Mutating an antibody Fv against 6-pyruvoyl tetrahydrobiopterin synthase

The target is 6-pyruvoyl tetrahydrobiopterin synthase: MTERIGYITRVQSFSACHRLHLTDEENKEVYGKCNNPYGHGHNYKVEVTVRGKIDPVTGMVMNLTDLKRCIEEVIMIPLDHKNLDKDVPYFADVVSTTENLAIYIWDNMAKALPASLLYEIRIHETDKNIVVYRGE

The starting Fv, numbered sequentially along each chain: VH: QVQLVQSGAEVKKPGASVKVSCKASGYTFTDYNINWVRQAPRQGLEWMGMIILFNDIKRYAQKFKDRVTMTRDTSTSTVYMELSSLRSEDTAVYYCARTDVATETAPLDYWGQGTLVTVSS VL: DIVMTQTPLSLSVTPGQPASISCRSSESLYFIQFGNFLYWYLHKPGQPPQLLIYLASNRASGVPDRFSGSGSGTDFTLKISRVEAEDVGVYYCMQLLRLPFTFGGGTKVEIK

Backbone model:
Amino acid sequence: MTERIGYITRVQSFSACHRLHLTDEENKEVYGKCNNPYGHGHNYKVEVTVRGKIDPVTGMVMNLTDLKRCIEEVIMIPLDHKNLDKDVPYFADVVSTTENLAIYIWDNMAKALPASLLYEIRIHETDKNIVVYRGE
Amino acid sequence: QVQLVQSGAEVKKPGASVKVSCKASGYTFTDYNINWVRQAPRQGLEWMGMIILFNDIKRYAQKFKDRVTMTRDTSTSTVYMELSSLRSEDTAVYYCARTDVATETAPLDYWGQGTLVTVSS
Amino acid sequence: DIVMTQTPLSLSVTPGQPASISCRSSESLYFIQFGNFLYWYLHKPGQPPQLLIYLASNRASGVPDRFSGSGSGTDFTLKISRVEAEDVGVYYCMQLLRLPFTFGGGTKVEIK
């Protein structure tokens, strides 16, 4: 029987705020956010994709309950309803761009999963602004 | 039959670069990662990094990140590892070895024959 | 990085006698659906490393049954029930759970 490969994506949303991006025109519009004490907020949508063999006995690449738990521990607990620059130590020394958020999420998901399983982190900052990171 | 055939031994001076090739045959090239592992004289094995051939993604050990480059040529089923700014401590036998990208538990199952790189003044 | 510590550094074994090599990891190598990401290799002079054991306890194809692996979590053992002349070399444990992948320091096995 030929080995079959599957991709499983779990989608999770969270809210966080951060200081203005240098090049983001939408963030520049929020410059009038003098009335917003927490900076520029986003409702991020994160897609975590794992890739691997579809187990011939279980029919799964990975148990989705385990993937959900990893996402809760790595993404939701540390990031949801947080100020990225103030509440997340990584962003004390790293600019909190969506690209760097993708790298942060990748690095921490990679610590929670076997090294060969994590395939892609995709972040929707808005419906139109999407960042993809594959661990390069 | 699976084979990984590496380029021949090299002698380099400090500060130079070396590029070692690893030609794969007997399997579907892009179904596997290629890892690079080295062994200095009287030392243990040291993982340097890998290239994921399916999508050309590279993962380097932090120690080598600024000096190593791994590339692929899918038309010849060959992977290259280039190490720059060579030092005498880089004298080692360099191995390529594959892992199945599809299998989370995959070992480094097949290894190249090794390439001796000697760095001397 | 996950640090892999092997003991002893070397063994001198009378032919036909058992040998035991310990490998300890700084973090658990266990992942519930897949088991322990611990692998044993034998490196003989003039040859590339050869896979002996995968996932802590499974013998690779063609490996004699005198080799066995055991352990879980952070403590692992490779045993050779009766050492033969062809078993001489340096044995390495390796973890493949987290990047960077790391090896133990090696255990040299010699015939006395």

All structures and binding effects described here are computed estimates that only experiments could confirm.

Q: Round 1 changes VH phenylalanine 54 to aspartate and VH arginine 59 to tyrosine, both in CDR-H2. Phe54 rests on target Tyr119, while Arg59 lies against target Trp106 and Gly135 and hydrogen-bonds to the backbone of Arg134 and Gly135. How does the pair fare?

A: Predicted binding is greatly reduced, so the starting design remains the current lead. The variant cannot be placed reliably on the target. Lost aromatic packing or lost hydrogen bonds could be responsible, but the two mutations cannot be separated.

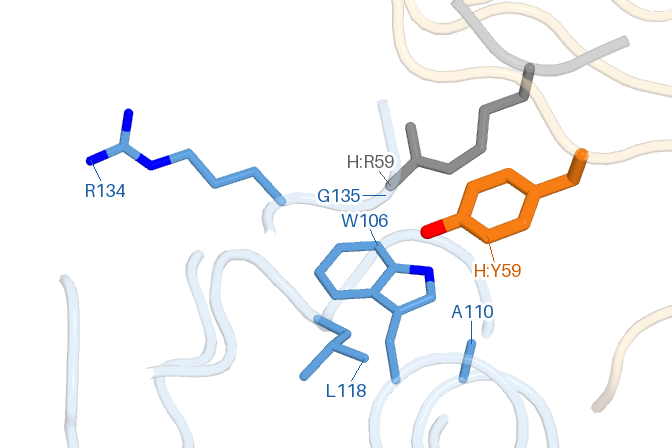
VH arginine 59 to tyrosine, with the old side chain gray, the new one orange, and target residues including Trp106, Arg134 and Gly135 blue. The close-ups each come from a single predicted structure, whose polar contacts are dashed; only those that persist from model to model count as bonds in the text.

Q: Round 2 mutates VL arginine 98 to serine in CDR-L3. The arginine leans on target Lys111 and Ala112 and hydrogen-bonds to the backbone of Lys111 and Leu113. What happens?

A: Predicted affinity falls sharply, and the arginine stays. No dependable binding arrangement emerges. Serine is probably too small to cover the end of this target helix.

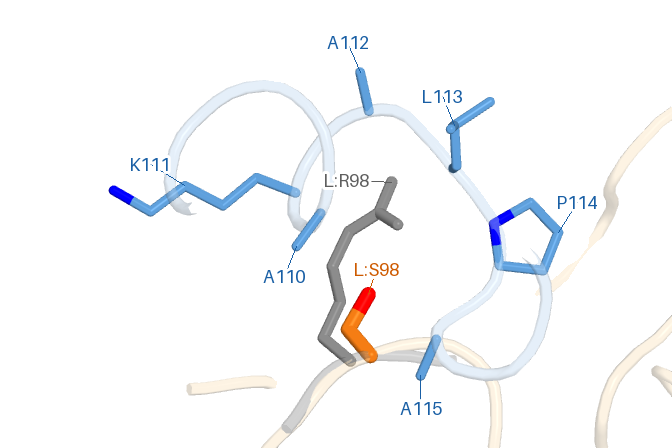
VL arginine 98 to serine, beside target Lys111, Ala112 and Leu113.

Q: In CDR-L1, VL Ile32 only grazes Asp66 on a target helix. What follows when round 3 changes isoleucine 32 to proline?

A: Predicted binding is improved, and this variant becomes the current lead. Pro32 sits against target Asp66, and VL Phe34 gains contact with target Met62, although VH Arg59 leaves target Trp106. Proline restricts the backbone and may hold the loop in a shape that fits this surface.

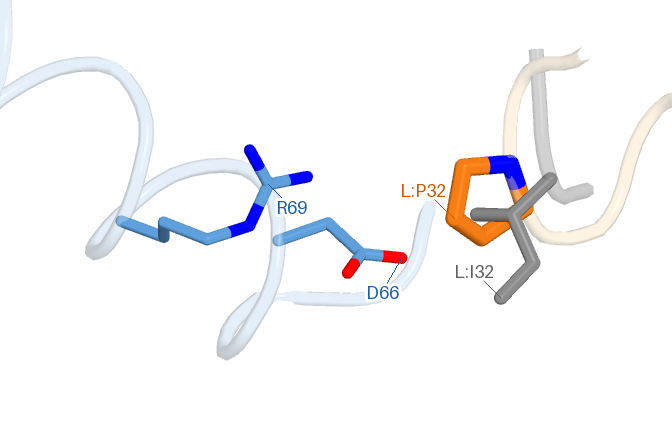
VL isoleucine 32 to proline, near target Asp66 and Arg69.

Q: Round 4 combines VL phenylalanine 31 to histidine with VL proline 32 to valine. Phe31 nestles among target Met62, Cys70, Leu113 and Pro114, and Pro32 meets target Asp66. What is the effect?

A: The pair is expected to hurt binding badly and is dropped. The modelled complex is too uncertain to show new contacts. A more polar ring may suit the hydrophobic patch poorly, and valine may loosen the loop, but neither effect is isolated.

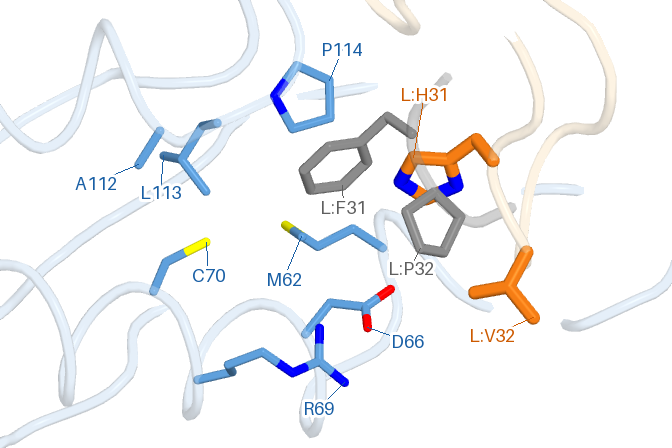
VL phenylalanine 31 to histidine and proline 32 to valine, with target Met62, Asp66, Cys70 and Pro114.

Q: Round 5 changes VL arginine 98 to tryptophan. In the current lead, the arginine lies along target Lys111 and hydrogen-bonds to its backbone. How does tryptophan compare?

A: Predicted binding is essentially unchanged, and the mutation is not kept. Tryptophan makes both kinds of contact with Lys111, while VL Phe34 slips off target Pro114. Set beside the serine result, this suggests that bulk matters more here than positive charge.

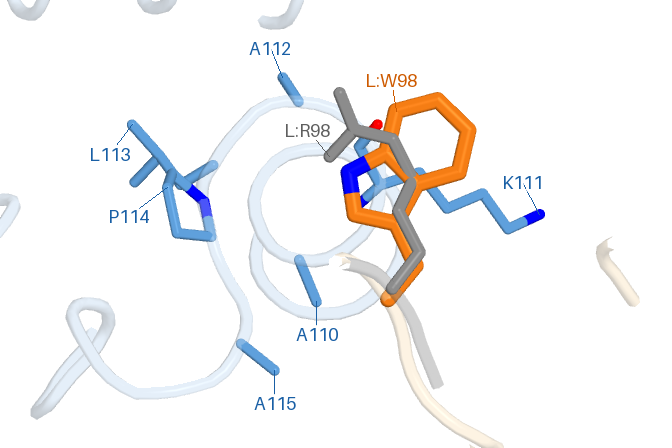
VL arginine 98 to tryptophan, beside target Lys111 and Ala112.

Q: VL Phe37, in CDR-L1, presses against target Pro114. What does round 6, phenylalanine 37 to serine, do?

A: Predicted binding is weaker, so phenylalanine is retained. Serine makes no lasting contact with the target. Aromatic rings stack well against proline, and losing that pairing is the likely cost.

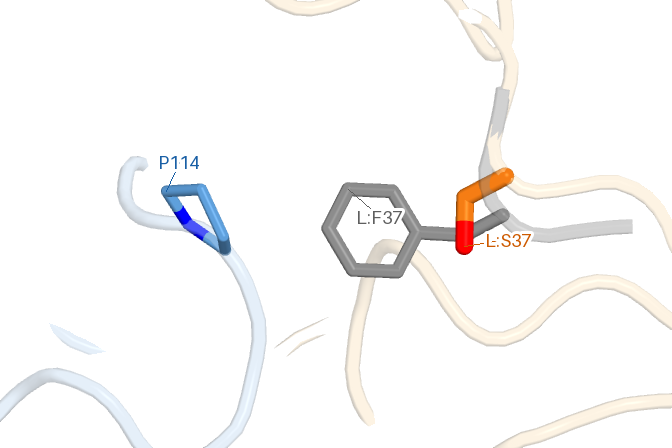
VL phenylalanine 37 to serine, with target Pro114.

Q: Round 7 pairs VH aspartate 100 to threonine, in CDR-H3, with VL phenylalanine 37 to proline. Asp100 sits near the similarly charged target Glu3, and Phe37 covers target Pro114. What is the net result?

A: Predicted affinity falls steeply, and neither mutation is carried forward. There is no trustworthy model of this complex. Removing the Phe37 ring is a plausible cause given round 6, though the threonine's share is unknown.

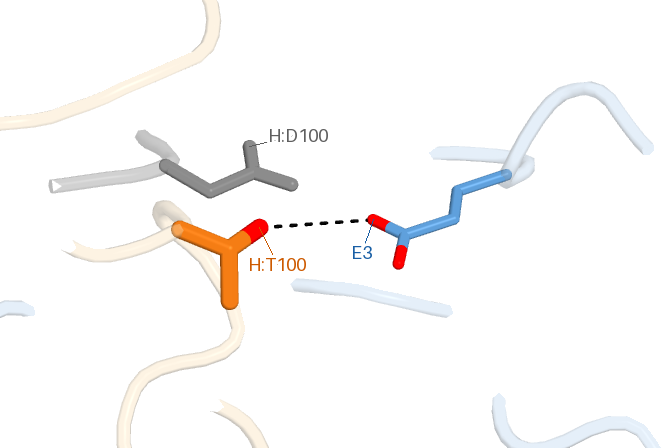
VH aspartate 100 to threonine, near target Glu3.

Q: Round 8 makes VH threonine 103 to alanine in CDR-H3 and VL leucine 99 to isoleucine in CDR-L3. Thr103 brushes target Glu3, and Leu99 rests on target Ala115. How does the design respond?

A: Predicted affinity holds about level, and the current lead stands. Ala103 has no persistent target contact, while Ile99 still meets Ala115. Apparently the threonine contributes little, and either branched hydrophobic side chain can serve at VL position 99.

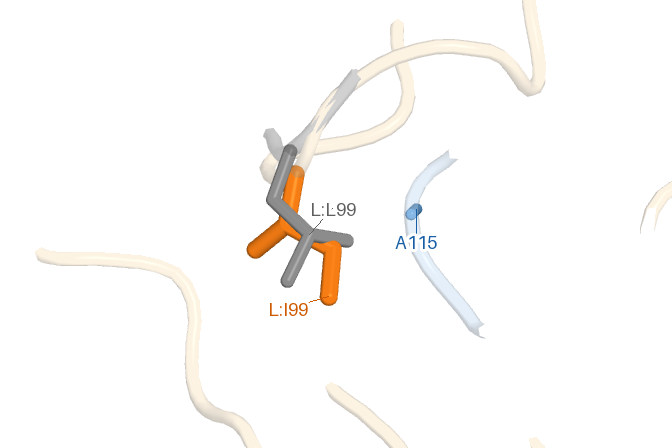
VL leucine 99 to isoleucine, with target Ala115.

Q: In CDR-H3, VH Glu104 lies against target Leu117 and hydrogen-bonds to the backbone of target Lys53. What comes of glutamate 104 to valine in round 9?

A: The mutation is expected to enhance affinity and joins VL Pro32 in the current lead. Valine gives up the hydrogen bond and settles against target Pro114. A compact nonpolar group probably suits this hydrophobic loop better than a carboxylate, which is costly to withdraw from water.

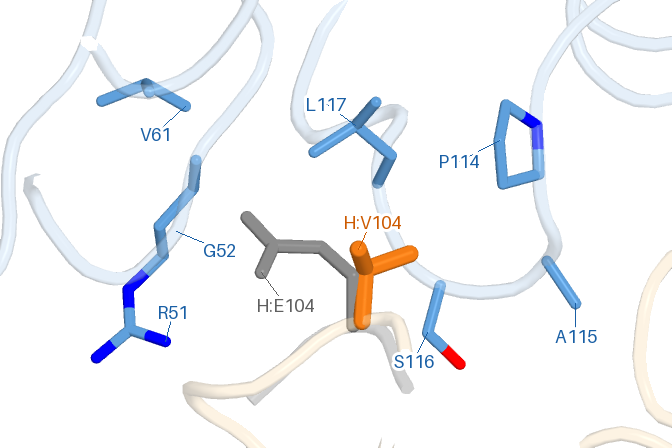
VH glutamate 104 to valine, among target Pro114, Ser116 and Leu117.

Q: Round 10 changes VL phenylalanine 37 to isoleucine, putting another hydrophobic residue in place of the ring on target Pro114. What is the outcome?

A: Predicted binding is reduced, and Phe37 stays. Isoleucine scarcely reaches Pro114. Hydrophobicity alone seems insufficient here, where the ring offers both length and a flat face.

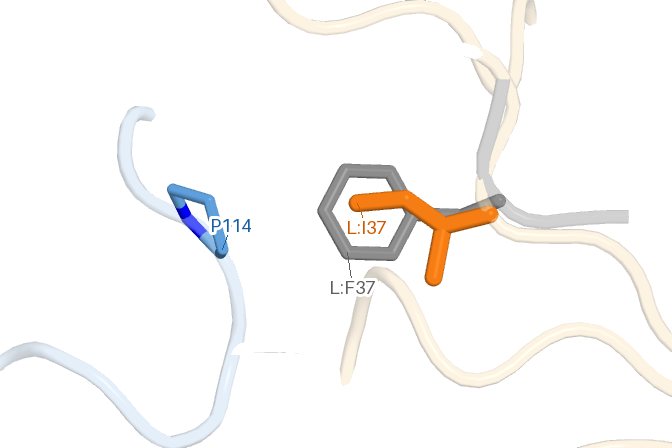
VL phenylalanine 37 to isoleucine, with target Pro114.

Q: Round 11 introduces VH valine 101 to serine and VH threonine 103 to asparagine. In the current lead, these CDR-H3 residues make only glancing contact with target Arg51 and Lys53, respectively. What happens?

A: Predicted affinity rises, and both mutations enter the current lead. Ser101 still only skims Arg51, but Asn103 now lies against Lys53, and VH Ala102 gains contact with target Gly52. The loop seems to fit more closely along this target strand, though neither mutation can be credited alone.

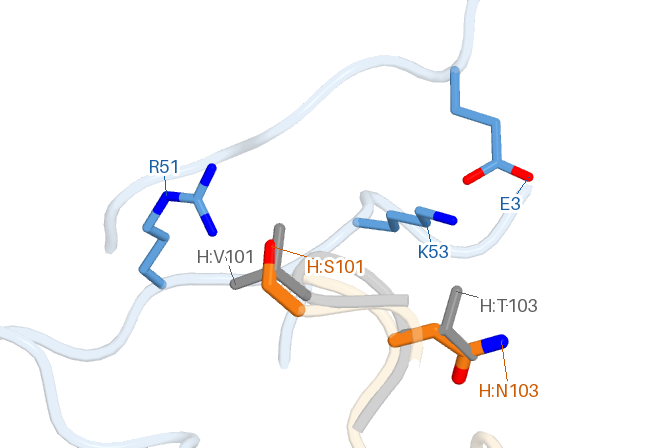
VH valine 101 to serine and threonine 103 to asparagine, near target Glu3, Arg51 and Lys53.

Q: Round 12 tries VH phenylalanine 54 to glutamate with VL arginine 98 to leucine. Phe54 touches target Arg51 and Tyr119. Arg98 contacts target Lys111 and Ala112 and hydrogen-bonds to the backbone of Lys111 and Leu113. How does this variant compare?

A: Predicted binding is about the same, and the pair is set aside. Glu54 has just a faint contact with Arg51, Leu98 leans on Lys111 without the hydrogen bonds, and VH Val104 loses a contact with target Leu117. Unless the mutations offset each other, both the ring and those bonds appear dispensable in this setting.

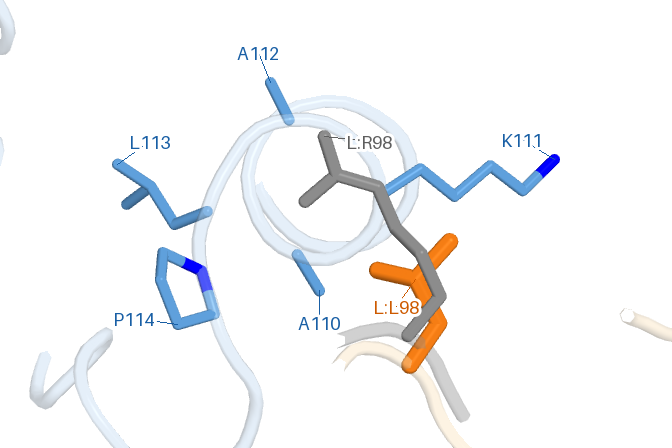
VL arginine 98 to leucine, beside target Lys111, Ala112 and Leu113.

Q: VH Val104 now touches both Pro114 and Leu117 of the target. What does valine 104 to tyrosine do in round 13?

A: It is expected to reduce affinity, so valine remains. Tyrosine keeps Leu117 but misses Pro114, and VH Asn103 comes away from target Lys53. The large ring may displace the loop from its close fit.

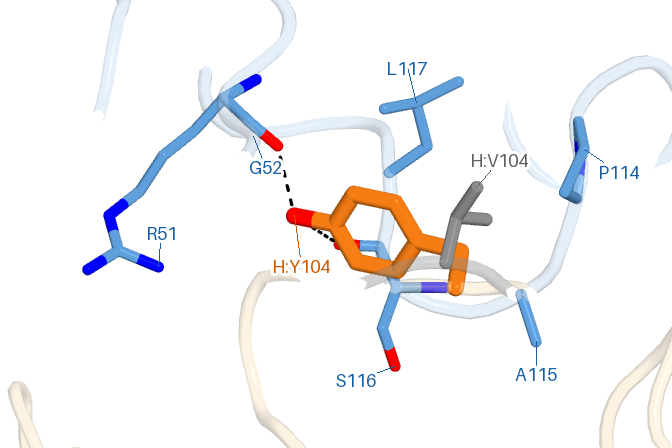
VH valine 104 to tyrosine, among target Arg51, Pro114 and Leu117.

Q: Round 14 combines VH asparagine 33 to glutamine in CDR-H1 with VL glutamine 33 to aspartate in CDR-L1. The asparagine grazes target Ser116, while the VL glutamine rests on target Met62 and hydrogen-bonds to the backbone of Asn63. What results?

A: Predicted affinity hardly moves, leaving the current lead in place. VH Gln33 remains at the fringe of Ser116. VL Asp33 hydrogen-bonds to Asn63 but loses Met62 and brings its negative charge near target Asp66, and VH Val104 loses target Leu117. The contacts do not explain why these apparent costs are tolerated.

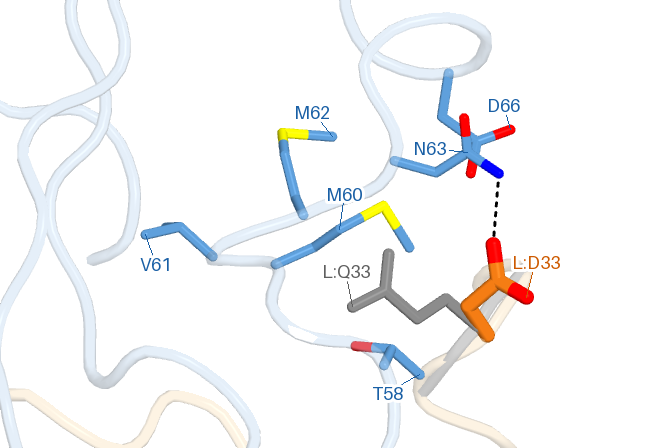
VL glutamine 33 to aspartate, near target Met62, Asn63 and Asp66.

Q: Round 15 mutates VH alanine 102 to tryptophan. The alanine fits against target Ile5 and Gly52, and its backbone hydrogen-bonds to that of target Lys53. What is the effect?

A: Predicted binding is weaker, and alanine is kept. Tryptophan preserves the backbone bond and contacts target Met1, Ile5 and Arg51, while the VH Ser101 backbone gains a hydrogen bond to Arg51. However, the Gly52 contact disappears, and VH Phe54 parts from target Tyr119. The added bulk may disturb a close fit that is worth more than the new contacts.

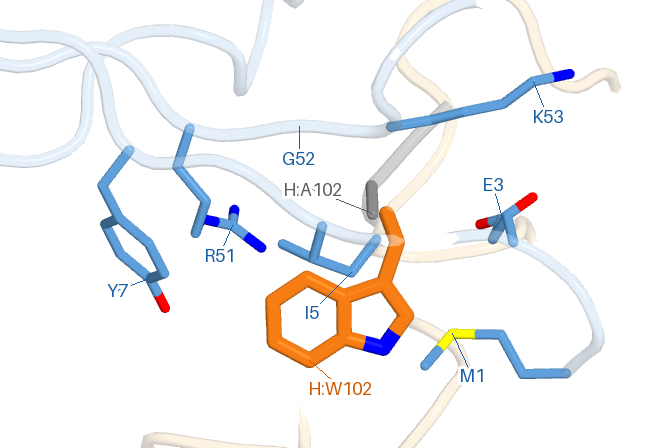
VH alanine 102 to tryptophan, with target Met1, Ile5, Arg51, Gly52 and Lys53.

Q: VH Asp100 still sits close to the negative charge of target Glu3. How does round 16, aspartate 100 to glutamine, turn out?

A: Predicted binding is effectively unchanged, so aspartate stays. Glutamine replaces the like-charge pairing with a hydrogen bond to Glu3. Water may screen the repulsion and compete for the new bond, leaving little to gain.

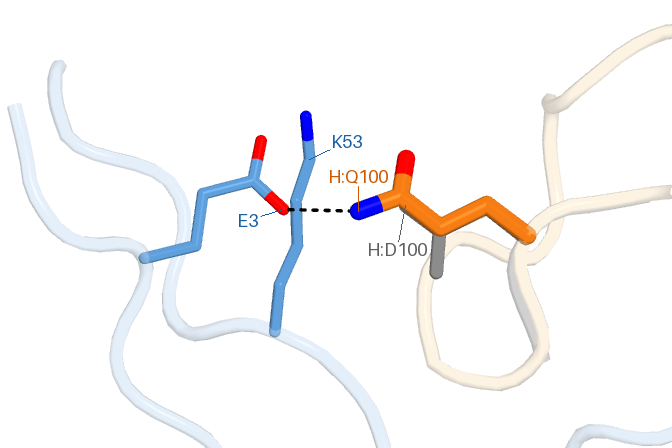
VH aspartate 100 to glutamine, near target Glu3 and Lys53.

Q: Round 17 changes VL phenylalanine 31 to tyrosine. The existing ring contacts target Met62, Asp66, Cys70, Leu113 and Pro114. What does adding a hydroxyl do?

A: It is expected neither to help nor to hurt appreciably, and it is not adopted. Tyrosine stays against Asp66 and Pro114 and hydrogen-bonds to Asp66 and the backbone of target Ala112, but gives up Met62, Cys70 and Leu113. The polar gains plausibly balance the lost packing.

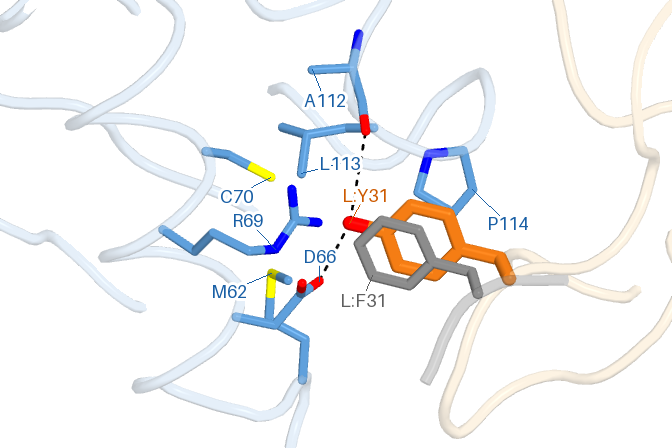
VL phenylalanine 31 to tyrosine, among target Met62, Asp66, Ala112 and Pro114.

The best design overall is the one from round 11: VH: QVQLVQSGAEVKKPGASVKVSCKASGYTFTDYNINWVRQAPRQGLEWMGMIILFNDIKRYAQKFKDRVTMTRDTSTSTVYMELSSLRSEDTAVYYCARTDSANVTAPLDYWGQGTLVTVSS VL: DIVMTQTPLSLSVTPGQPASISCRSSESLYFPQFGNFLYWYLHKPGQPPQLLIYLASNRASGVPDRFSGSGSGTDFTLKISRVEAEDVGVYYCMQLLRLPFTFGGGTKVEIK

It carries VL isoleucine 32 to proline, VH valine 101 to serine, VH threonine 103 to asparagine and VH glutamate 104 to valine. Its predicted binding is far stronger than that of the starting Fv, and its interface is modelled with confidence.

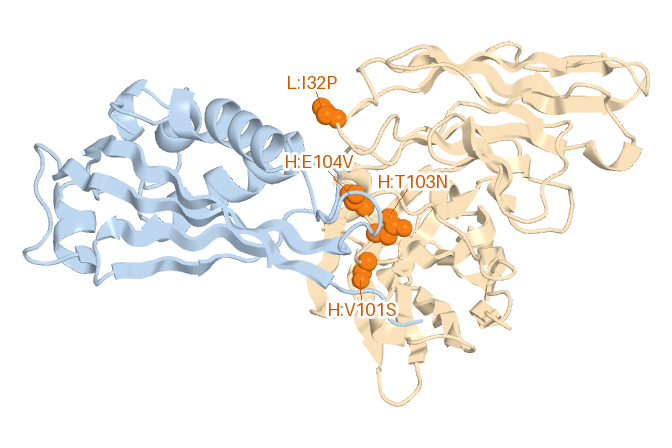
The whole final complex, with the target pale blue, the Fv pale orange and side chains that differ from the start as orange spheres.

Against this target, the predictions favor nonpolar cover for the loop from Leu113 to Leu117 and for nearby Met62. Target Pro114 is central, surrounded by VL Phe31, Phe34, Phe37 and Leu97 and by VH Val104. VL position 37 does best with phenylalanine, VL position 31 accepts phenylalanine or tyrosine, and VH position 104 prefers compact valine. VL Leu99 and Phe101 cover target Ala115, whose backbone hydrogen-bonds to that of VL Leu97.

Around this core, the predictions favor proline at VL position 32 against target Asp66, and a side chain at VL position 98 large enough to lie on target Lys111, whether charged or not. Along the target strand from Arg51 to Lys53, they favor a small VH Ala102, bonded backbone to backbone and flanked by Ser101 and Asn103.

The changes to avoid are those that lower predicted affinity: removing the ring at VL position 37, shrinking VL position 98 to serine, or putting large aromatics at VH positions 102 and 104. The same holds for two pairs tested only together, VH Asp54 with Tyr59 and VL His31 with Val32. Extra hydrogen bonds do not by themselves bring a predicted gain, whereas each improvement comes with new close packing.